# Side-chain substitutions in a minibinder against a NUDIX domain protein

Target, a NUDIX domain-containing protein from the Terrabacteria group: MNSWDFCLGRSVYVADYIKEVREKVGSMPLVVSVAGCLILDDQNRVLLQHRTDNQYWSHPGGAVEVGESVEDTVRREVFEETGLRVIELQLFHIYSGDSQHYIYPNGDEVYFVNVIYICTNYEGTPAADELETKDVQFFDLESLPPMTSNNRTILEDFKKQGGIDE

Starting binder, a 69-residue minibinder: GISPEEREEYEALIDPYELHIDAAALALRTGELDEREKVLVQQFGDFVAALEPDAQEVLLERLRAEAAQ

Here is the predicted structure of the unmutated complex.
């Protein structure tokens, strides 16, 4: 059982690009771009996904790949993880600095530039892929499930701004 | 109780996080951490919270042993 996804979800750690960089530079600190999405339904509930290997939930997201825009990253990761097709995105916030400082079990060190979008316009019905994701559900913002402190902070910030602003 | 087989599984889950455990033990012994150690201790909290109760118990036994040094 592996708890790697507590740092920003499983896709960030295993991205092919990041693995290739590490092979060339070792464990020196890296700045890594990641992007994610708060997907809201018409009841203002947020879509979270549950990995099969721990009890933590997270919003969809992952590492920006070479050649992708941050919006393309969000569309790709949301589709891969939930099956939803994003139609419109609104930039919510960019997190950076000390709060995005992570050290993986093997000693690899990163500072994320974490770009978070909001999406209320999408197509499809969410579904877990069953191999790495146990469940995908909408949660009431006042009844959030267990999640990492970083992910919880993002949702608390969203709540403080009154949810979906213009 | 935790069976020997279960303990071995929990130990395998915990073993990769030696850096985090060492930082947490240092925090308990001295209370003074550099910036890298502070990051490790913060992540340790998230790691502990993600574990099942029996795995948490095995982790805490290990932490206490490390901190007693």
């Amino acid at each position: 059982m592996n708890s790697w996804d507590f740092c920003l979800g499983r896709s960030v750690y295993v991205a092919d690009y990041i693995k290739e960089v590490r092979e060339k530079v070792g464990s020196m600190p890296l700045v890594v771009s990641v992007a994610g999405c708060l997907i809201l339904d018409d009841q203002n509930r947020v879509l979270l996904q549950h990995r099969t290997d721990n009890q933590y939930w997270s919003h969809p997201g992952g590492a920006v790949e070479v050649g992708e825009s941050v919006e393309d990253t969000v569309r790709r990761e949301v589709f891969e993880e939930t099956g939803l097709r994003v139609i419109e995105l609104q930039l919510f916030h960019i997190y950076s600095g000390d709060s995005q400082h992570y050290i993986y079990p093997n000693g690899d060190e990163v500072y994320f530039v974490n770009v978070i979008y909001i999406c209320t316009n999408y197509e499809g019905t969410p579904a877990a892929d069953e191999l790495e994701t146990k469940d995908v559900q909408f949660f009431d913002l006042e009844s959030l499930p267990p999640m990492t402190s970083n992910n919880r902070t993002i949702l608390e910030d969203f709540k403080k701004q009154g949810g979906i602003d213009e | 109780g935790i069976s020997p087989e279960e303990r071995e599984e929990y130990e395998a889950l915990i073993d990769p996080y030696e850096l985090h455990i060492d930082a947490a033990a240092l925090a308990l012994r001295t209370g003074e951490l550099d910036e890298r150690e502070k990051v490790l201790v913060q992540q340790f909290g998230d790691f502990v919270a993600a574990l099942e109760p029996d795995a948490q118990e095995v982790l805490l036994e290990r932490l206490r042993a490390e901190a007693a040094q």

In the starting complex, the binder meets a target strand at H101, Y102 and I103, the following loop at P105, and further patches at M1, Y56, T148 and S149. Binder helix 3 supplies most of the contacts, joined by L13, Y17 and H20. All structures here are modeled, so every effect on binding is a prediction, not a measurement. Each design is built on and compared with the current lead, initially the starting binder.

## Design 1: R36->M and A50->F

Both positions lie in binder helix 3, where R36 packs against target I103 and A50 against target Y56. The pair is predicted to be strongly detrimental to binding, and no reliable complex emerges. Losing the charge or crowding Y56 with a ring could each be responsible.

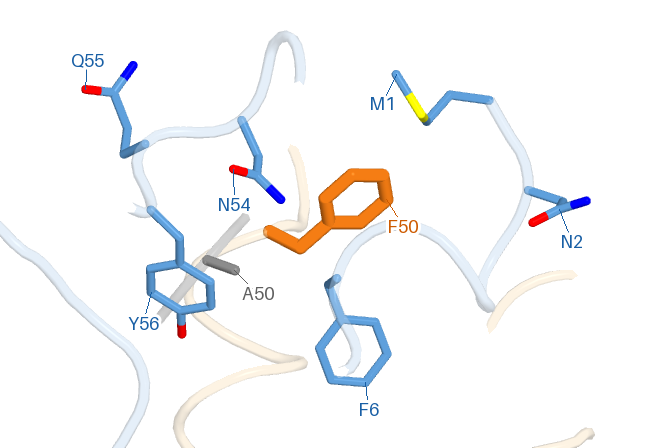
A50->F is shown near target N54, Q55 and Y56, with the old side chain in gray, the new one in orange and target residues in blue. Dashes in these pictures mark polar contacts in a single prediction; only those that persist from model to model count as bonds in the text.

## Design 2: L13->D

L13, in binder helix 1, rests against target M1. In the model, aspartate appears to impair binding severely, leaving the binder without a dependable placement. A short, charged side chain is probably a poor replacement for a nonpolar contact.

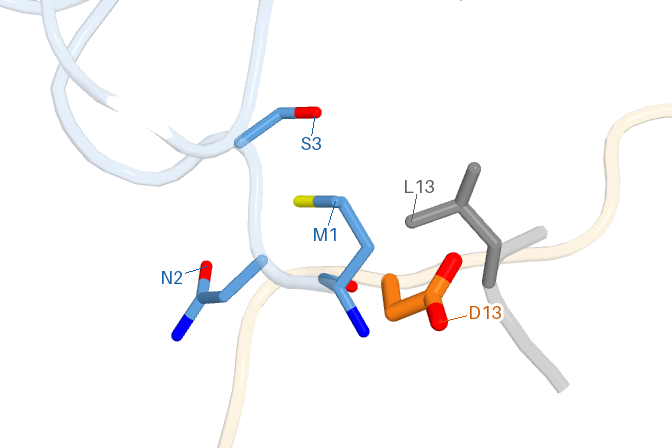
L13->D is overlaid on the earlier pose, beside target M1, N2 and S3.

## Design 3: R36->E and L51->A

Binder R36 contacts target I103, while L51, in the loop after helix 3, has no steady partner. In simulations, this variant binds far less favorably than the current lead and finds no convincing pose. Charge reversal near target E109 may be repulsive, though the shortened L51 could also contribute.

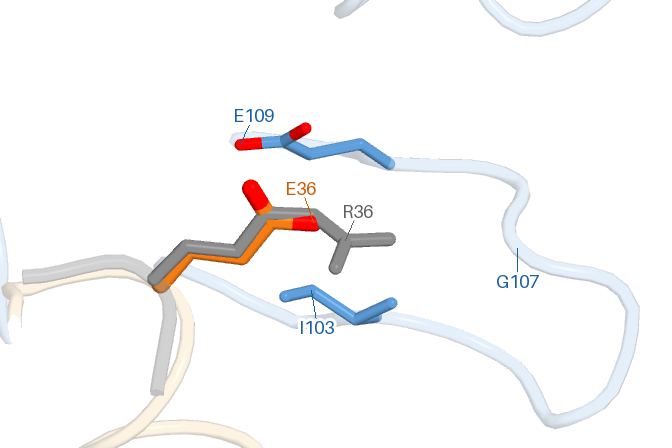
R36->E is overlaid on the earlier pose, with target I103, G107 and E109.

## Design 4: F47->L

F47, in binder helix 3, makes no consistent target contact. With leucine, predicted binding is tighter. L47 packs against target C7 and L8, and binder D46 gains packing on target Y56. The smaller, flexible side chain may let the helix settle more closely. This design becomes the current lead.

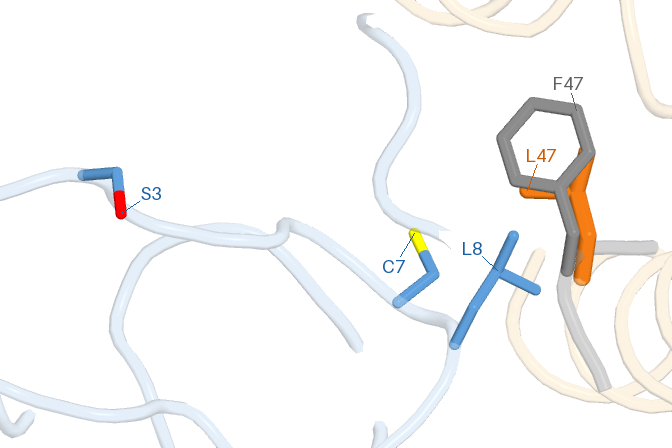
F47->L is shown with target S3, C7 and L8.

## Design 5: L40->Y and Q43->E

Binder L40 and Q43 both lie against target I103 from helix 3. Q43 also packs on Y102 and hydrogen-bonds to the I103 backbone. With both substitutions, affinity is expected to fall sharply, and the complex cannot be placed reliably. Glutamate lacks the amide donor of glutamine and tyrosine adds bulk, so either could disturb the fit to the strand.

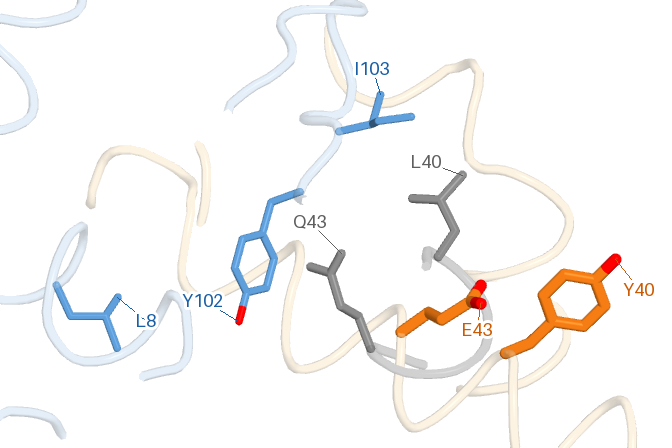
L40->Y and Q43->E are shown with target L8, Y102 and I103.

## Design 6: L40->N and F44->Y

Binder L40 covers target I103, whereas F44, a helical turn away, has no lasting target contact. The combination is computed to be highly detrimental, with no well-defined pose. Asparagine probably covers isoleucine poorly, but the added hydroxyl at position 44 might also disrupt the binder's own packing.

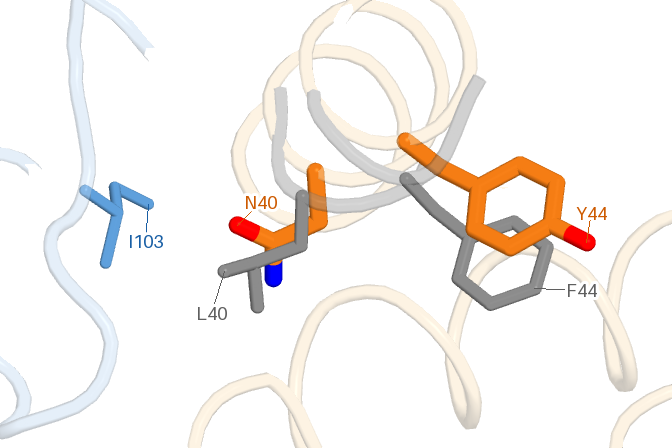
L40->N and F44->Y are shown with target I103.

## Design 7: H20->Y

In the current lead, H20 of binder helix 2 only grazes target I103, Y104 and P105. Modeled tyrosine appears to enhance binding greatly. Y20 packs on Y104 and P105 and hydrogen-bonds to Y102 and the I103 backbone. Its larger ring likely suits the aromatic and proline surface while carrying a hydroxyl to the strand. The substitution is carried forward.

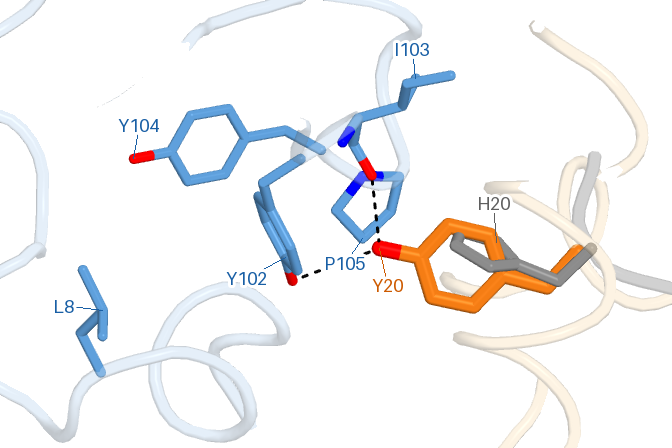
H20->Y is shown with target L8, Y102, I103, Y104 and P105.

## Design 8: Q43->R

Binder Q43 packs on target Y102 and hydrogen-bonds to the I103 backbone. The simulated arginine variant binds much less favorably. R43 still meets Y102, as binder V39 now does, but the backbone bond disappears, along with the bond from binder Y20 to Y102. Arginine is probably too long to reproduce the geometry of the glutamine amide.

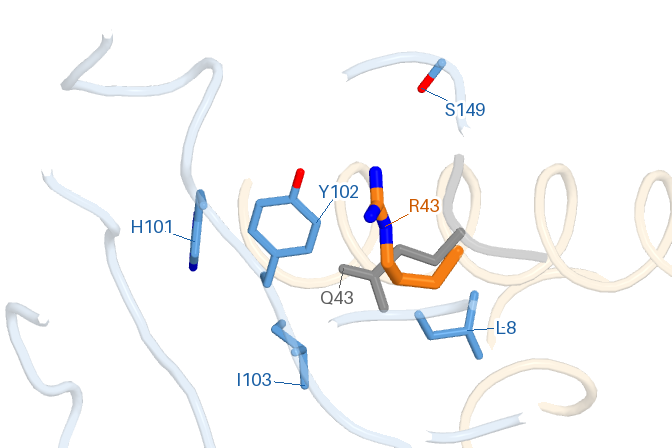
Q43->R is shown with target L8, H101, Y102, I103 and S149.

## Design 9: E11->Q and V48->Y

Neither E11 in binder helix 1 nor V48 in helix 3 touches the target steadily. The variant is predicted to bind more tightly than the current lead. The new residues also lack steady contacts, so the interface does not explain the gain, and neither can be credited alone. Both are retained.

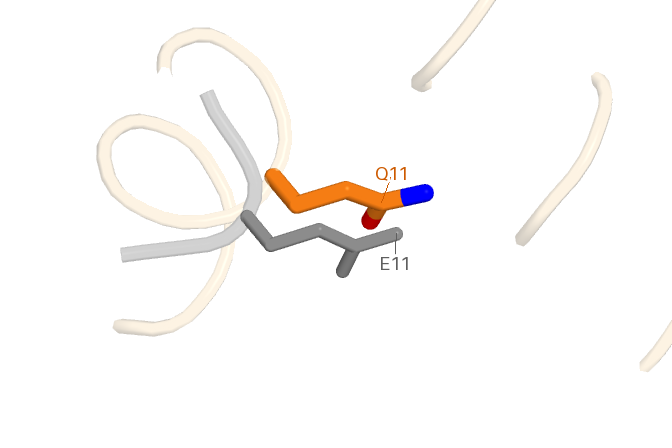
E11->Q is shown, with no target residue close enough to draw.

## Design 10: Y20->I and D46->N

Binder Y20 engages target I103 through P105. D46, in helix 3, packs on target Y56, T148 and S149 and hydrogen-bonds to the S149 backbone and side chain. Should the binder carry both substitutions, its predicted affinity drops steeply.

I20 has no steady contact, and N46 keeps only the S149 side-chain bond. The binder shifts, losing its contacts from L13 to target Q55, Q42 to S149, and L47 to Y56. Removing the ring and neutralizing the carboxylate could both contribute.

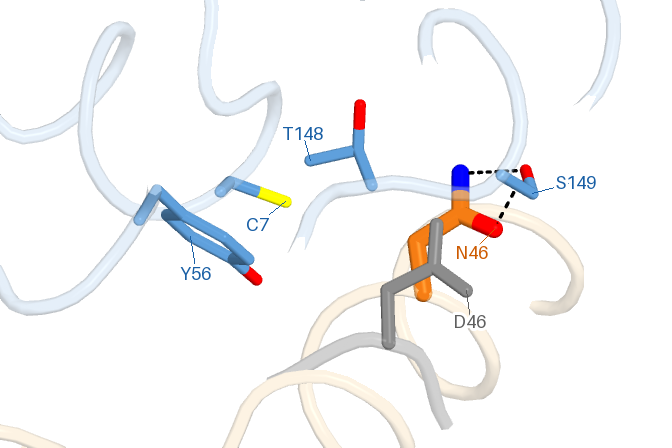
D46->N is shown with target C7, Y56, T148 and S149.

## Design 11: A50->Q

Binder A50 sits against target Q55 and Y56. Glutamine is predicted to be detrimental. Q50 packs on target L8, N54 and Y56, hydrogen-bonds to N54 and forms a backbone-to-backbone bond with Q55. However, the pose moves, costing the binder its L13 packing on Q55, D46 packing on S149 and L47 bond to Y56. The longer side chain seems to gain local contacts at the expense of the overall fit.

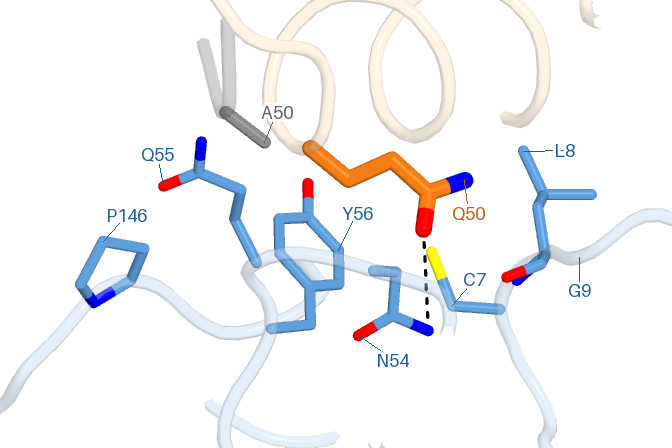
A50->Q is shown with target L8, N54, Q55, Y56 and neighboring residues.

## Design 12: L47->F

In the current lead, binder L47 contacts the target through a backbone hydrogen bond to Y56. Restoring phenylalanine appears to leave modeled binding about the same. The bond persists, as expected of a main-chain interaction, though binder L51 loses contact with target Q55. The earlier advantage of leucine may depend on the surrounding sequence and pose. L47 stays.

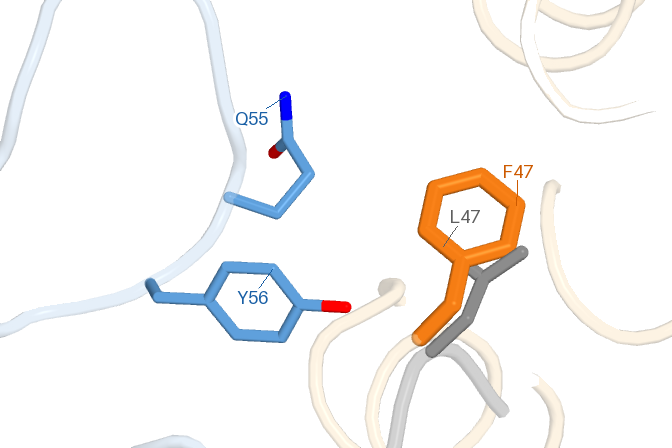
L47->F is shown with target Q55 and Y56.

## Design 13: Y20->H

Binder Y20 bonds to the target I103 backbone and lies against Y104 and P105. In simulations, the histidine variant binds far less favorably. H20 keeps the bond but loses the packing. The pose shifts, with binder Q43 gaining contact with I103, L13 leaving Q55, and D46 no longer packing on Y56 or S149. The hydrogen bond alone thus seems insufficient without the larger ring.

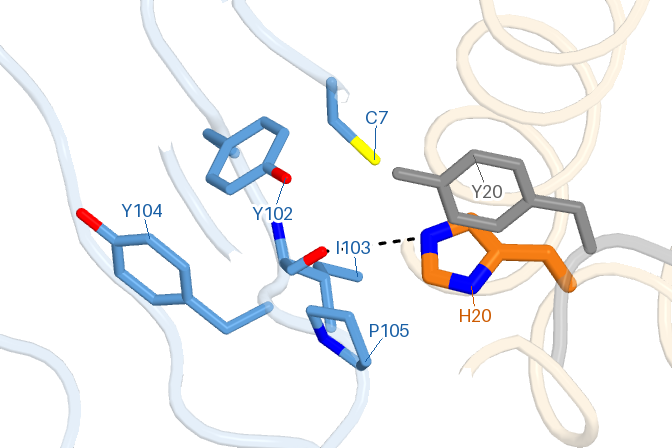
Y20->H is shown with target C7, Y102, I103, Y104 and P105.

## Design 14: L13->S and L19->S

Binder L13 packs on target Q55, while L19, in helix 2, brushes target I103, Y104, P105 and G107. Predicted binding is looser with the serines. S13 only skims Q55, S19 hydrogen-bonds to the P105 backbone, and binder L47 gains packing on Q55. These additions apparently do not offset the lost nonpolar bulk, though the cost cannot be assigned to either position.

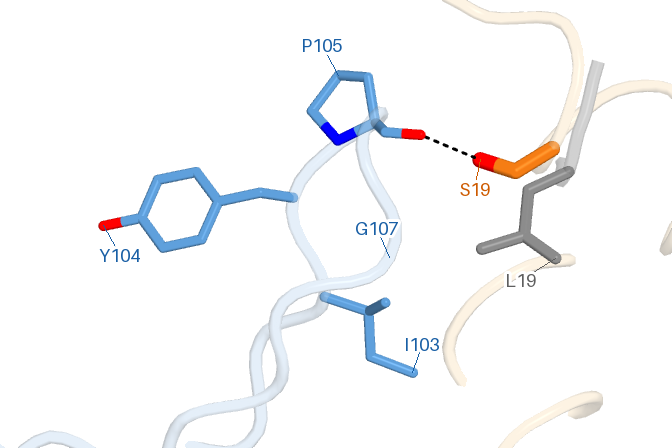
L19->S is shown with target I103, Y104, P105 and G107.

## Design 15: Q42->D

Q42, in binder helix 3, hydrogen-bonds to target S149. With aspartate, affinity is expected to hold roughly steady. D42 makes no stable contact, suggesting that the bond adds little, perhaps because binder D46 already engages S149. The current lead is unchanged.

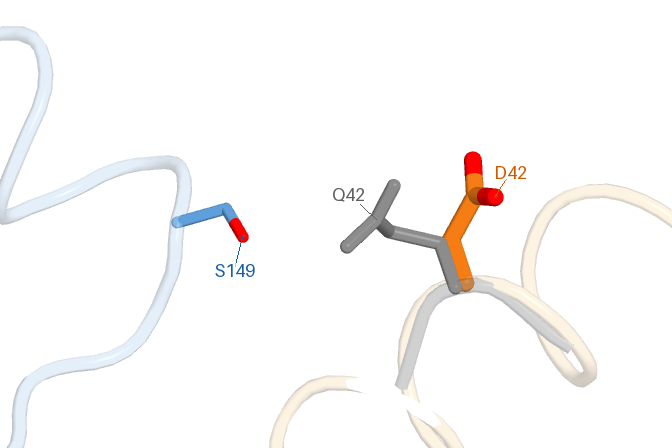
Q42->D is shown with target S149.

## Design 16: Y17->A and Y20->F

Y17, in a binder loop, packs on target P105, and Y20 combines packing on Y104 and P105 with its bond to the I103 backbone. The pair is predicted to be strongly detrimental. F20 keeps the packing but has no hydroxyl for the bond, and A17 leaves P105.

Both now touch target W4 in a displaced pose. Binder D46 gains a backbone bond to Y56 but stops packing on S149, while L13 and A50 leave Q55. Either the missing hydroxyl or the missing Y17 ring could account for the loss.

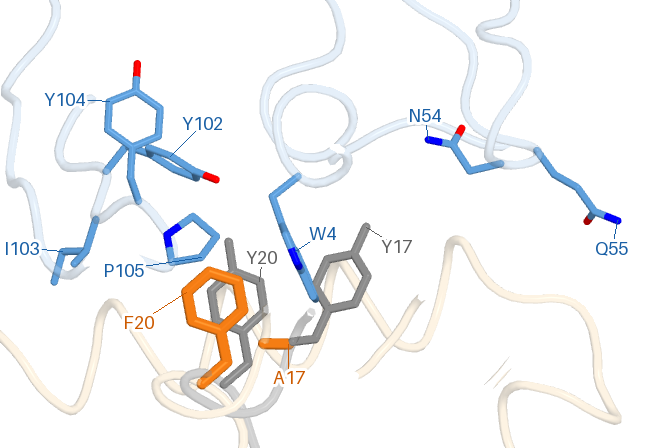
Y17->A and Y20->F are shown with target W4, I103, Y104, P105 and neighboring residues.

## Design 17: L19->A

Binder L19 makes only glancing contact with target I103, Y104, P105 and G107. Alanine appears to impair modeled binding severely. A19 has no steady contact, and binder L51 loses target Q55. These small changes hardly explain so large an effect. Leucine may help position helix 2, with the backbone bond from serine in design 14 partly compensating for its absence.

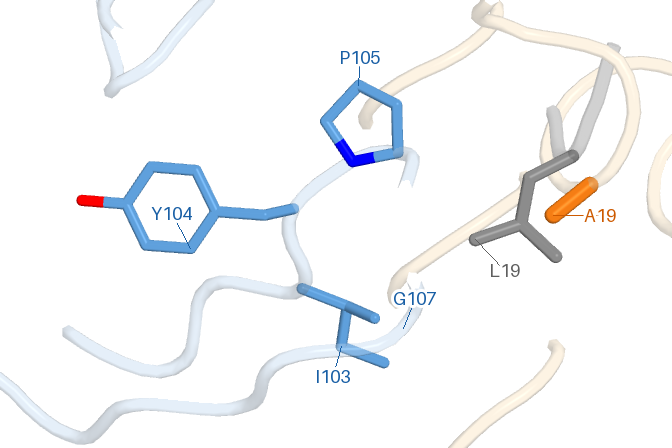
L19->A is shown with target I103, Y104, P105 and G107.

## Design 18: E35->M and Q42->A

In binder helix 3, E35 has no steady partner and Q42 bonds to target S149. The simulated variant binds about as favorably as the current lead. M35 lightly touches target H101 and Y111, and A42 loses the bond, which again seems dispensable. Neither substitution is kept.

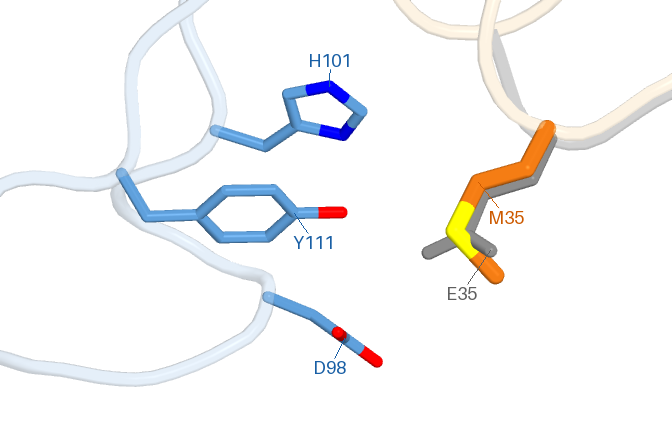
E35->M is shown with target D98, H101 and Y111.

## The final binder

The best binder is design 9, which carries E11->Q, H20->Y, F47->L and V48->Y. It is predicted to bind far better than the starting binder, with a confidently modeled interface.

Final sequence: GISPEEREEYQALIDPYELYIDAAALALRTGELDEREKVLVQQFGDLYAALEPDAQEVLLERLRAEAAQ

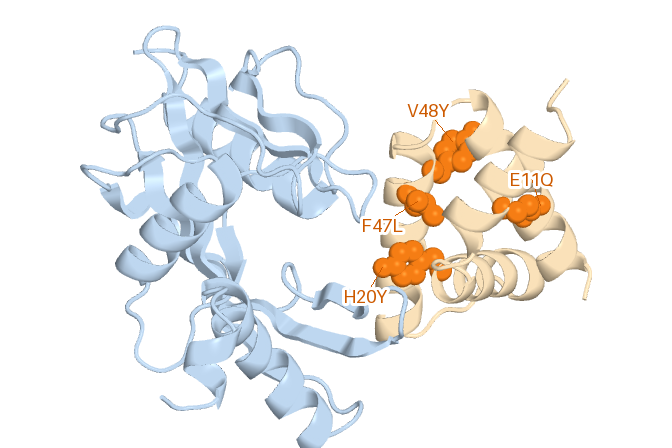
The final complex is shown with the target in pale blue, the binder in pale orange and side chains that differ from the start as orange spheres.

## What the target favors

Along target H101 through P105, the predictions favor nonpolar packing combined with hydrogen bonds to the I103 backbone. The clearest preferences are tyrosine at binder position 20, which offers both, and glutamine at 43. Binder Y17 covers P105, V39 and L40 cover I103, and R36 packs on I103 while forming a salt bridge with target E109. These supporting residues appear worth keeping, although none is tested alone.

At target Q55, Y56, T148 and S149, the models favor a small residue at binder position 50, leucine at 13 and, less certainly, aspartate at 46. Position 47 accepts leucine or phenylalanine in the final context, and the bond from Q42 appears optional. Q11 and Y48 help as a pair without steady target contact.

The predictions argue against histidine at binder position 20, arginine at 43, aspartate at 13, a long side chain at 50, and shortening L19 despite its light contact. They also disfavor adding local contacts that pull the rest of the binder out of position.